# Greasy Strands, Charged Rims: Designing a Binder for a Sulfur Carrier Protein

How do you hold on to a surface that is oily in the middle and charged around the edge? Aromatic and aliphatic side chains want to be covered by something equally greasy. Arginines and a glutamate sit close by, and each loses its water when a partner covers it, so each wants something in return. A binder has to satisfy both demands with the same few helices.

The surface belongs to the molybdopterin synthase sulfur carrier subunit from an unclassified Phenylobacterium, a small protein that carries sulfur for building the molybdenum cofactor. The binder is a minibinder of 81 residues, and two of its helices, the third and the fourth, face the target. Nothing here has been tested at the bench: the structures and the effects on binding are all a model's predictions.

Target sequence: MTTTACAPPRPAGLPSAALHVLFFGKVADQFGRSLHLVIPPQGCPLSAVKSALADLVDGGAQALSASGVRAAVAQELVLDDTAWVRPGQEVAFFSAFSGG

Starting binder sequence: MSLKEFLEKLSPEKKKEFKKLLEQLKREAKEKGPKDEKKLVKEVKENVKAVAERIGIDKEKQAEALYFFIEVVFDIIEKQQ

A model of the two together, with the target as the first chain:
Amino acid sequence: MTTTACAPPRPAGLPSAALHVLFFGKVADQFGRSLHLVIPPQGCPLSAVKSALADLVDGGAQALSASGVRAAVAQELVLDDTAWVRPGQEVAFFSAFSGG
Amino acid sequence: MSLKEFLEKLSPEKKKEFKKLLEQLKREAKEKGPKDEKKLVKEVKENVKAVAERIGIDKEKQAEALYFFIEVVFDIIEKQQ
């Protein structure tokens, strides 16, 4: 059963409220480059987004909590997980440690 | 996909322009050290946007360039601690 927040949108004309999530650096190794996450229509805090992502992939919680991982909401850096996100916005997670 | 792979997909002219910008941002990060991270991200965004618009990069590639460049700049800043 795939009734999770990451279910693909149905073409029935009632699109799910979705957040576009991008991944760069080491976190992309765990999650891929991007995905869409179903979130409440009123929005949710970034902490809820991270919790949902952690449930999708083994090691996801560790990847998102690793030192040097940062997030941006609508291309603006956020300082903590209380930042509010809304459907239609973009959230990016990126690592400052690229191994470079 | 890595920054190197991203750059290799661009035409030689566009790759050269982004490399010039990247080197400029790396140099500034080394000279200024840790600073207001929100301001730094904004500066990178503005610079990437200006170059991308001038050389005709689509918005998808512009977003990718932005986050790759932010990653490199932050890596430099963290290594200076």
């Amino acid at each position: 059963m795939t009734t999770t927040a990451c279910a693909p949108p149905r073409p029935a004309g009632l699109p799910s409220a979705a957040l576009h999530v991008l991944f760069f650096g080491k976190v992309a190794d765990q999650f891929g480059r991007s995905l869409h996450l179903v979130i409440p229509p009123q929005g949710c805090p970034l902490s809820a987004v991270k919790s949902a992502l952690a449930d999708l992939v083994d090691g996801g919680a560790q990847a998102l909590s690793a030192s040097g991982v940062r997030a941006a909401v609508a291309q603006e850096l956020v300082l903590d997980d209380t930042a509010w996100v809304r459907p239609g916005q973009e959230v990016a997670f990126f690592s400052a440690f690229s191994g470079g | 996909m890595s920054l190197k792979e991203f750059l290799e997909k661009l035409s030689p002219e566009k790759k050269k322009e982004f490399k010039k910008l990247l080197e400029q941002l790396k140099r500034e990060a080394k000279e200024k050290g840790p600073k207001d991270e929100k301001k730094l991200v904004k500066e990178v965004k503005e610079n990437v946007k200006a170059v991308a618009e001038r050389i005709g990069i689509d918005k998808e590639k512009q977003a990718e360039a932005l986050y790759f460049f932010i990653e490199v700049v932050f890596d430099i800043i963290e290594k200076q601690q």

Each mutant below changes the parent sequence, meaning the best design so far. At the outset, that is the starting binder.

## Y67S

Y67 sits on the binder's fourth helix, with its ring against the target's F24, A92 and F94 and a hydrogen bond to the target's E90. What happens if serine takes its place, keeping a hydroxyl but losing the ring?

The mutation is predicted to be strongly deleterious, and the parent sequence stays. The model offers no placement of S67 that it trusts, so there are no new contacts to read. The likely reason is size: serine is too small to cover the aromatic surface that tyrosine covered.

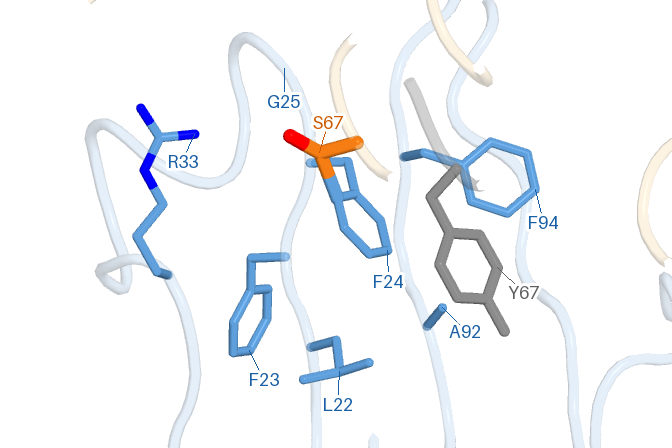
Close-up of Y67S, with the old side chain in gray, the new one in orange and target residues including F24, A92 and F94 in blue. In every panel, a dashed line is a polar contact in that particular model; a bond that most other predictions lack is treated as absent in the text.

## E37D

On the binder's third helix, E37 forms a salt bridge with the target's R70. Aspartate carries the same charge on a shorter side chain. Does the length matter?

The mutant is predicted to be neutral, so the parent sequence is kept. D37 still pairs with R70 and now also touches the target's L77, while the binder's M1 comes to rest against the target's R33. Probably the retained negative charge is what counts, and the shorter reach is tolerated.

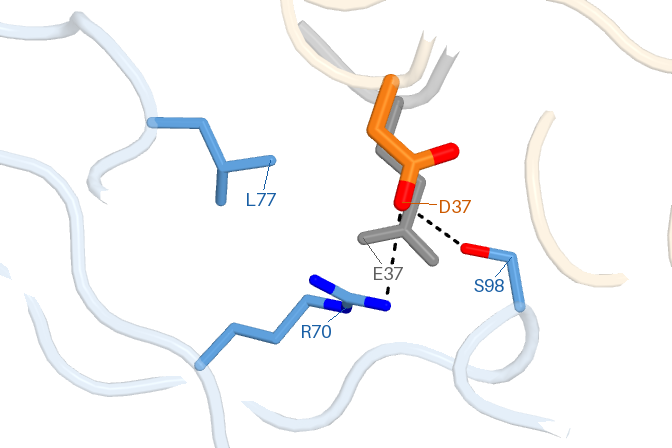
Close-up of E37D beside the target's R70, L77 and S98.

## F74E

F74, on the fourth helix, lies against the target's R70 and A96. Glutamate would bring a negative charge close to that arginine. Is this a good trade for a phenyl ring?

It is computed to be unfavorable, and F74 remains. The modelled complex is too uncertain to show where E74 goes. A plausible explanation is that the ring's nonpolar surface is worth more here than one more charge.

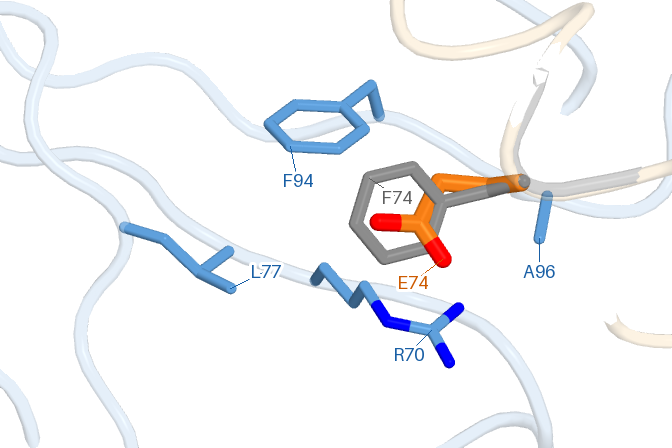
Close-up of F74E, laid onto the earlier design's pose, near the target's R70, L77, F94 and A96.

## A63R

A63 is a small residue on the fourth helix, only just within reach of the target's Q75. What could a long, positively charged arginine do from the same place?

This mutant is expected to be a stronger binder, and R63 joins the parent sequence. The new side chain lies along the target's L22 and E90 and forms a salt bridge with E90. Opposite charges meeting where alanine had little to offer is the likely source of the gain.

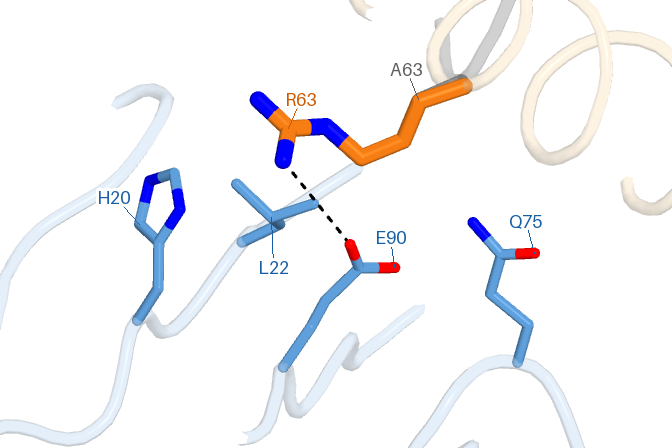
Close-up of A63R with the target's H20, L22, Q75 and E90.

## K38Q and K45V

Two lysines on the third helix change together. K38 runs its side chain along the target's L77 and L79, and K45 rests against the target's Q75. Glutamine replaces the first and valine the second. Can the interface spare both lysines?

The pair is predicted to be strongly deleterious, so both lysines stay. Neither new residue has a position the model is sure of. Both mutations remove a positive charge, which may be the cost, but this mutant cannot say which of the two matters more.

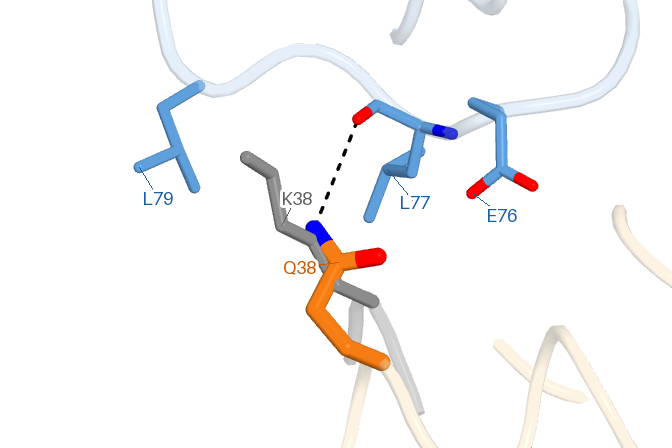
Close-up of K38Q near the target's E76, L77 and L79.

## I70Y

I70, on the fourth helix, sits against the target's F94. Tyrosine is larger, aromatic and able to hydrogen-bond. Would it make a better neighbor for that phenylalanine?

In this parent sequence, it is expected to be a much weaker binder, and I70 is retained. No reliable pose emerges for Y70, so the contacts explain nothing. Perhaps the bulkier side chain finds no room among the neighbors it has here, a reading that depends on those neighbors.

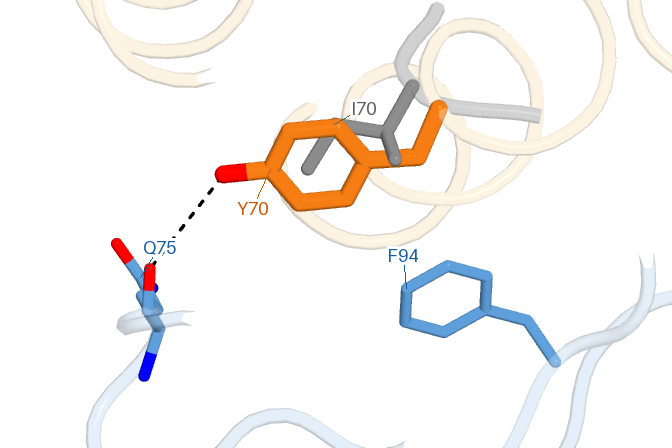
Close-up of I70Y near the target's Q75 and F94.

## E71Q and F74E

E71 lies on the fourth helix against the target's F24 and F94, and its side chain hydrogen-bonds to the backbone of the target's G25. Its neighbor F74 now touches the target's R70, F94 and A96. Suppose E71 becomes glutamine while F74 becomes glutamate. Does moving the negative charge along the helix help?

The double mutant is computed to be very unfavorable, and neither mutation is carried forward. Once again the model commits to no placement for the new side chains. F74E was already unfavorable alone in the starting binder, so the lost ring is a reasonable suspect. What E71Q contributes cannot be told from this mutant.

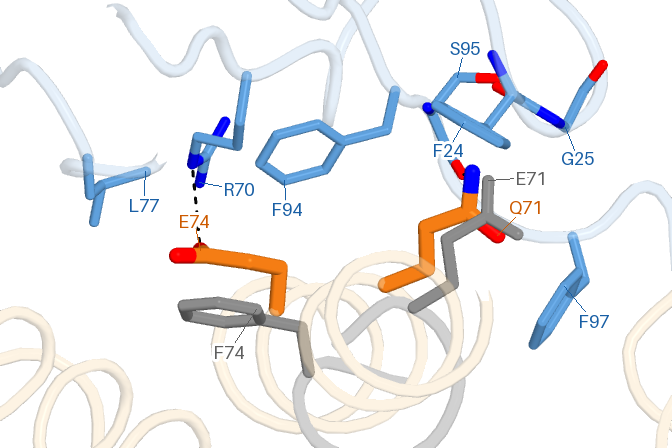
Close-up of E71Q and F74E with target residues including F24, G25, R70, F94 and S95.

## K38M

Back to K38, still lying along the target's L77 and L79. Methionine is about as long as lysine and greasier, but has no charge. Should it suit two leucines better?

The mutation is predicted to be deleterious, and lysine keeps its place. Yet M38 touches the same two leucines. Elsewhere, the binder's K45 leaves the target's Q75 to pair with its E76, and F74 reaches L77. These contacts do not account for the loss. The missing positive charge is the obvious difference, though no partner for it appears in the pose.

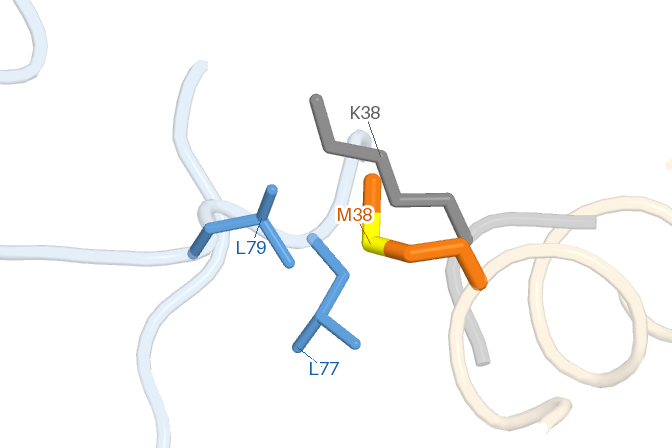
Close-up of K38M against the target's L77 and L79.

## E71Q

Now E71 changes alone. It still touches the target's F24 and F94 and hydrogen-bonds to the backbone of G25. Glutamine has nearly the same shape without the negative charge. How much can so small a change do?

A great deal, according to the model: the mutant is expected to be a much stronger binder, and Q71 enters the parent sequence. It keeps F24 and F94, adds the target's F97, and hydrogen-bonds to the backbone of S95 instead of G25. F74 also gains L77, while R63 lets go of L22. Most likely, a neutral amide sits more comfortably among aromatic rings than a full charge does.

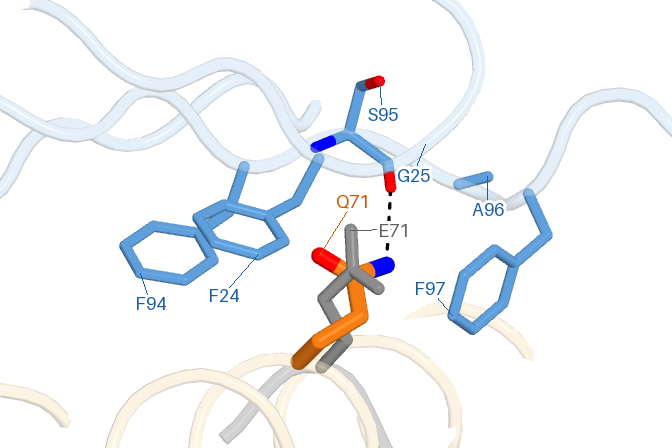
Close-up of E71Q among the target's F24, G25, F94, S95, A96 and F97.

## E37G

E37 holds its salt bridge with the target's R70. Aspartate was tolerated here, but what about glycine, which has no side chain at all?

This is predicted to be strongly deleterious, and E37 stays. The model cannot settle the mutant's pose. The simplest inference is that R70 misses its negatively charged partner, which aspartate could still supply and glycine cannot.

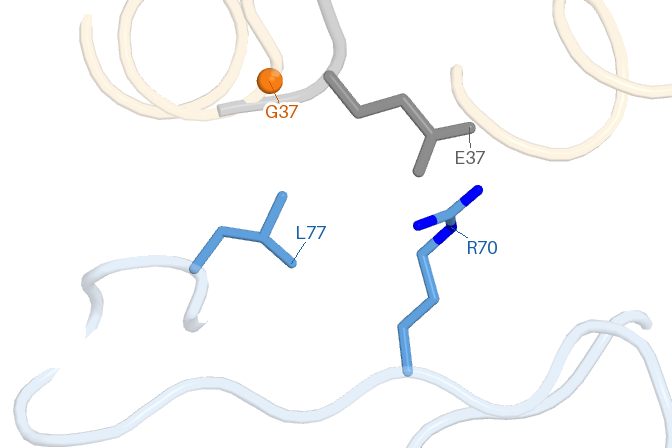
Close-up of E37G near the target's R70 and L77.

## R63W

R63, added earlier, pairs with the target's E90. Tryptophan offers a broad aromatic surface in place of the charge. With L22 nearby, could grease do the job instead?

The mutant is expected to be a much weaker binder, and arginine remains. There is no dependable placement for W63 to examine. Losing the positive charge opposite E90 is the likeliest cost.

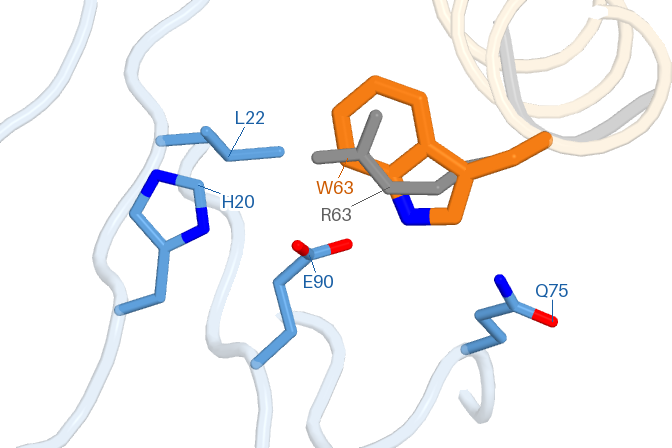
Close-up of R63W, laid onto the earlier design's pose, with the target's H20, L22, Q75 and E90.

## R63Y

The same position poses a second question. If R63 gives up its salt bridge with E90, can tyrosine, with both a ring and a hydroxyl, make up for it?

Tyrosine is computed to be very unfavorable here, so R63 is kept again. This time there is a pose to inspect: Y63 only grazes the target's Q75, though the binder's Y67 picks up a hydrogen bond to that same glutamine. The bond gained does not seem to repay the salt bridge lost.

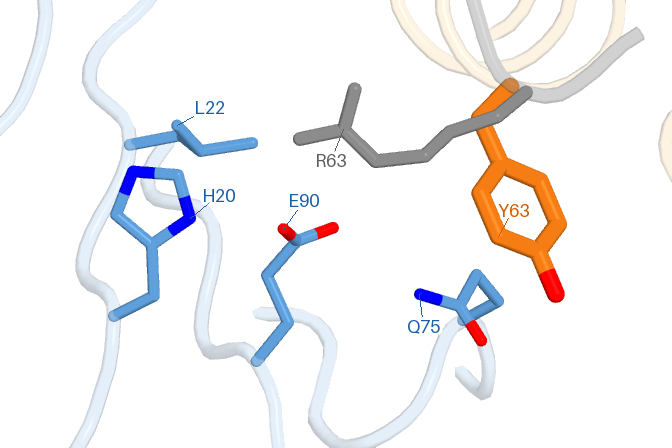
Close-up of R63Y with the target's H20, L22, Q75 and E90.

## E64M and I70Y

I70Y returns, now with Q71 in the background and a second mutation beside it. I70 touches the target's F94, while E64, also on the fourth helix, has no lasting contact with the target. Methionine replaces E64 and tyrosine replaces I70. Does the new setting change the answer?

The double mutant is predicted to be beneficial, and both mutations join the parent sequence. M64 covers the target's F24. Y70 stays against F94, and its side chain hydrogen-bonds to the backbone of the target's Q75. Nearby, R63 now touches Q75, and the binder's D75 hydrogen-bonds to the backbone of the target's F97. Added nonpolar and aromatic contact probably helps, but the two mutations arrive together, so neither can claim the gain.

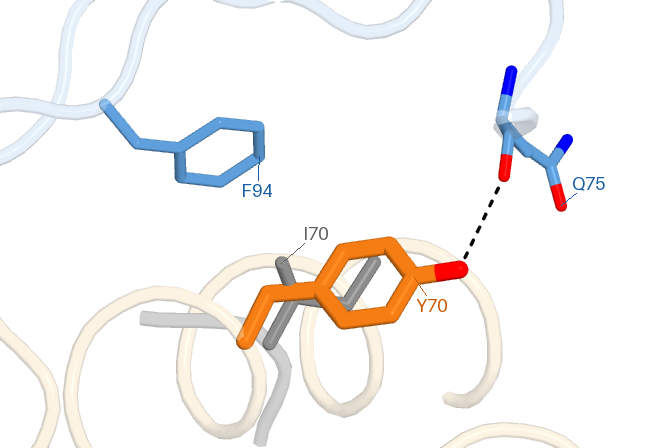
Close-up of I70Y near the target's Q75 and F94.

## K14Q and E78D

K14, on the second helix, has no steady contact with the target. E78, on the fourth, touches the target's G68 and A96 and forms a salt bridge with R70. What follows if K14 becomes glutamine and E78 becomes aspartate?

Very little: the pair is predicted to be neutral, and neither mutation is adopted. Q14 still makes no lasting contact, and D78 keeps its salt bridge with R70 while giving up G68 and A96. Preserving the charge probably matters more than those light touches.

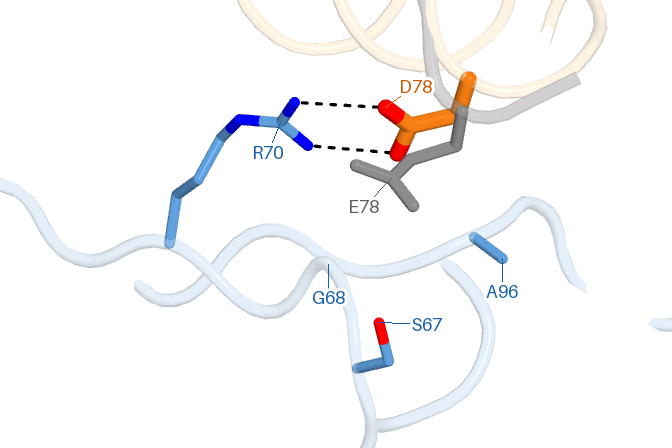
Close-up of E78D near the target's S67, G68, R70 and A96.

## E78D

Was one mutation in that pair hiding the effect of the other? Here E78D stands alone, starting from the same contacts with G68, A96 and R70.

It too is computed to be neutral, and E78 stays. D78 holds its salt bridge with the target's R70 and its contact with A96, losing only G68, while the binder's K45 moves against the target's E76. Either acid, it appears, can supply the charge.

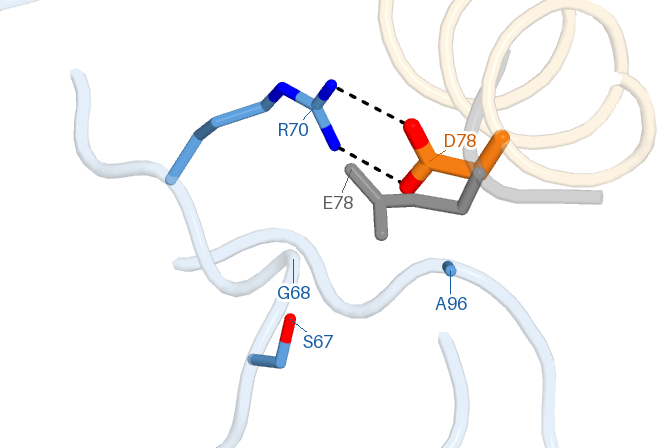
Close-up of E78D with the target's S67, G68, R70 and A96.

## F68G and F74A

Two phenylalanines on the fourth helix are cut back together. F68 covers the target's F24, and F74 touches the target's R70, L77 and F94. With glycine at 68 and alanine at 74, can the rest of the interface hold?

The model expects a much weaker binder, and both rings are kept. The binder's G68 has no steady contact, and A74 only brushes R70. R63 also loses Q75, and Y67 no longer lies against E90. Lost aromatic surface is the natural explanation, though the two positions cannot be separated here.

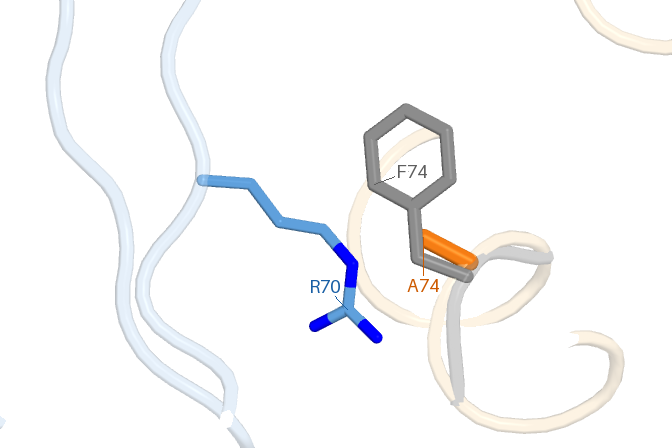
Close-up of F74A near the target's R70, with the old binder laid onto the new pose.

## E37Q and E78D

Both of R70's acidic partners change at once. E37 becomes glutamine, which is close in shape but neutral, and E78 becomes aspartate, which stays negative. Is a hydrogen bond as good as a salt bridge?

The mutant is predicted to be strongly deleterious, and the parent sequence stands. Q37 does hydrogen-bond to R70, and D78 keeps its salt bridge. Q71 gains F97, but Y67 loses F94 and the binder's D75 loses its bond to the backbone of F97. Because E78D alone is neutral, suspicion falls on E37Q and its missing charge, although the two together could behave differently.

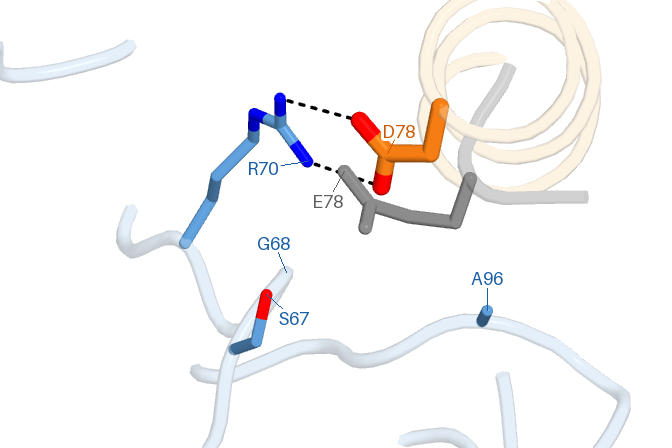
Close-up of E78D near the target's S67, G68, R70 and A96.

## Y67I

Y67 now touches the target's L22, F24, Q75, E90, A92 and F94, and still hydrogen-bonds to E90. Isoleucine is greasy and much larger than serine, but has neither ring nor hydroxyl. Is grease alone enough?

The mutation is computed to be very unfavorable, and tyrosine stays. No trustworthy pose is available for I67. Together with the serine mutant, this suggests that the aromatic ring is hard to replace, though the lost hydroxyl may contribute.

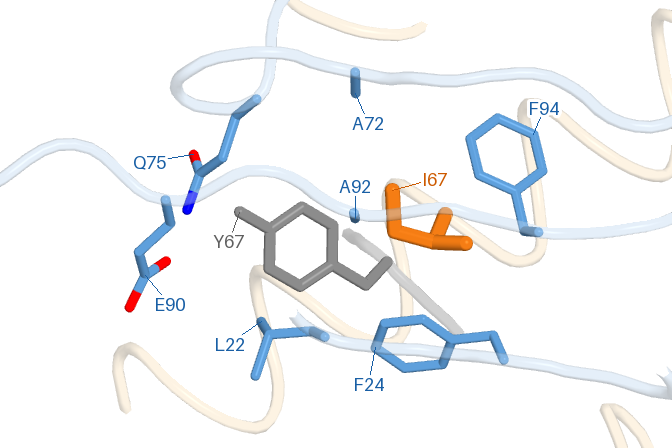
Close-up of Y67I with target residues including L22, F24, Q75, E90, A92 and F94.

## L66I

L66, on the fourth helix, rests against the target's Q75. Isoleucine has the same atoms in a different branching pattern. Can the interface tell them apart?

Hardly: the mutant is predicted to be neutral, and L66 is retained. I66 makes only slight contact with Q75, while the binder's Y67 gains a hydrogen bond to it. The similar size and greasiness of the two side chains probably explain the small effect.

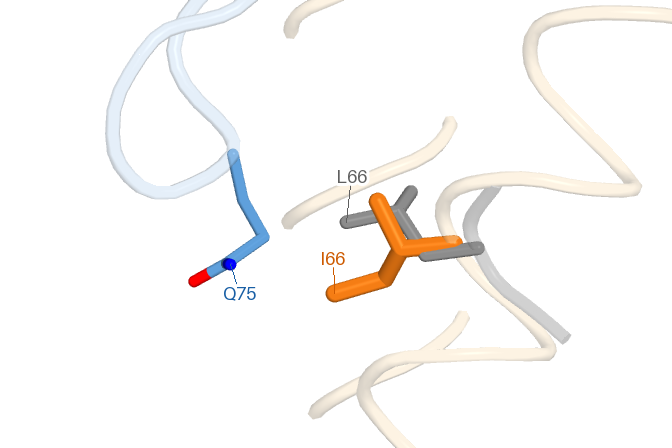
Close-up of L66I beside the target's Q75.

## The best design

Which sequence is left standing? It is the starting binder with A63R, E71Q, E64M and I70Y, and it is predicted to be a much stronger binder than the sequence it came from.

Final binder sequence: MSLKEFLEKLSPEKKKEFKKLLEQLKREAKEKGPKDEKKLVKEVKENVKAVAERIGIDKEKQRMALYFFYQVVFDIIEKQQ

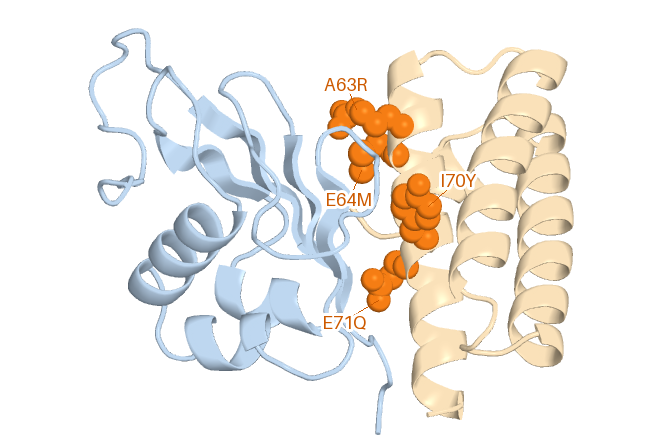
The whole final complex, with the target in pale blue, the binder in pale orange and the side chains that differ from the start as orange spheres.

## What this target wants from a binder

What do the predictions favor? First, an aromatic core on the fourth helix. Position 67 wants tyrosine, which covers the target's F24, A92 and F94 and bonds to E90; serine and isoleucine both fail in the model. Position 74 wants phenylalanine, since glutamate is unfavorable there even alone. F68 probably helps by covering F24, but it was only tested alongside a change at 74.

Second, charges matched to the rim. Position 63 wants a positive arginine facing the target's E90, and aromatic substitutes are predicted to do badly. Position 37 wants an acid facing R70: aspartate serves as well as glutamate, glycine does not, and glutamine looks poor, though it was tried only together with E78D. At position 78, either acid will do.

Third, a neutral polar residue at 71, where glutamine reaches the target's backbone while lying among its phenylalanines. Methionine at 64 and tyrosine at 70 are favored together with Q71 in place. Tyrosine at 70 was unfavorable earlier, without those partners, so its value seems to depend on its surroundings.

Some positions are more forgiving or less clear. Leucine and isoleucine are about equal at 66. Lysine is the better choice at 38, for reasons the contacts do not show, and K45 is best left alone until it is tested separately.

What should a designer avoid? The predictions warn against trimming the aromatic residues that cover the strands, placing a negative charge among the target's phenylalanines, and removing a charge that already has an opposite partner on the target.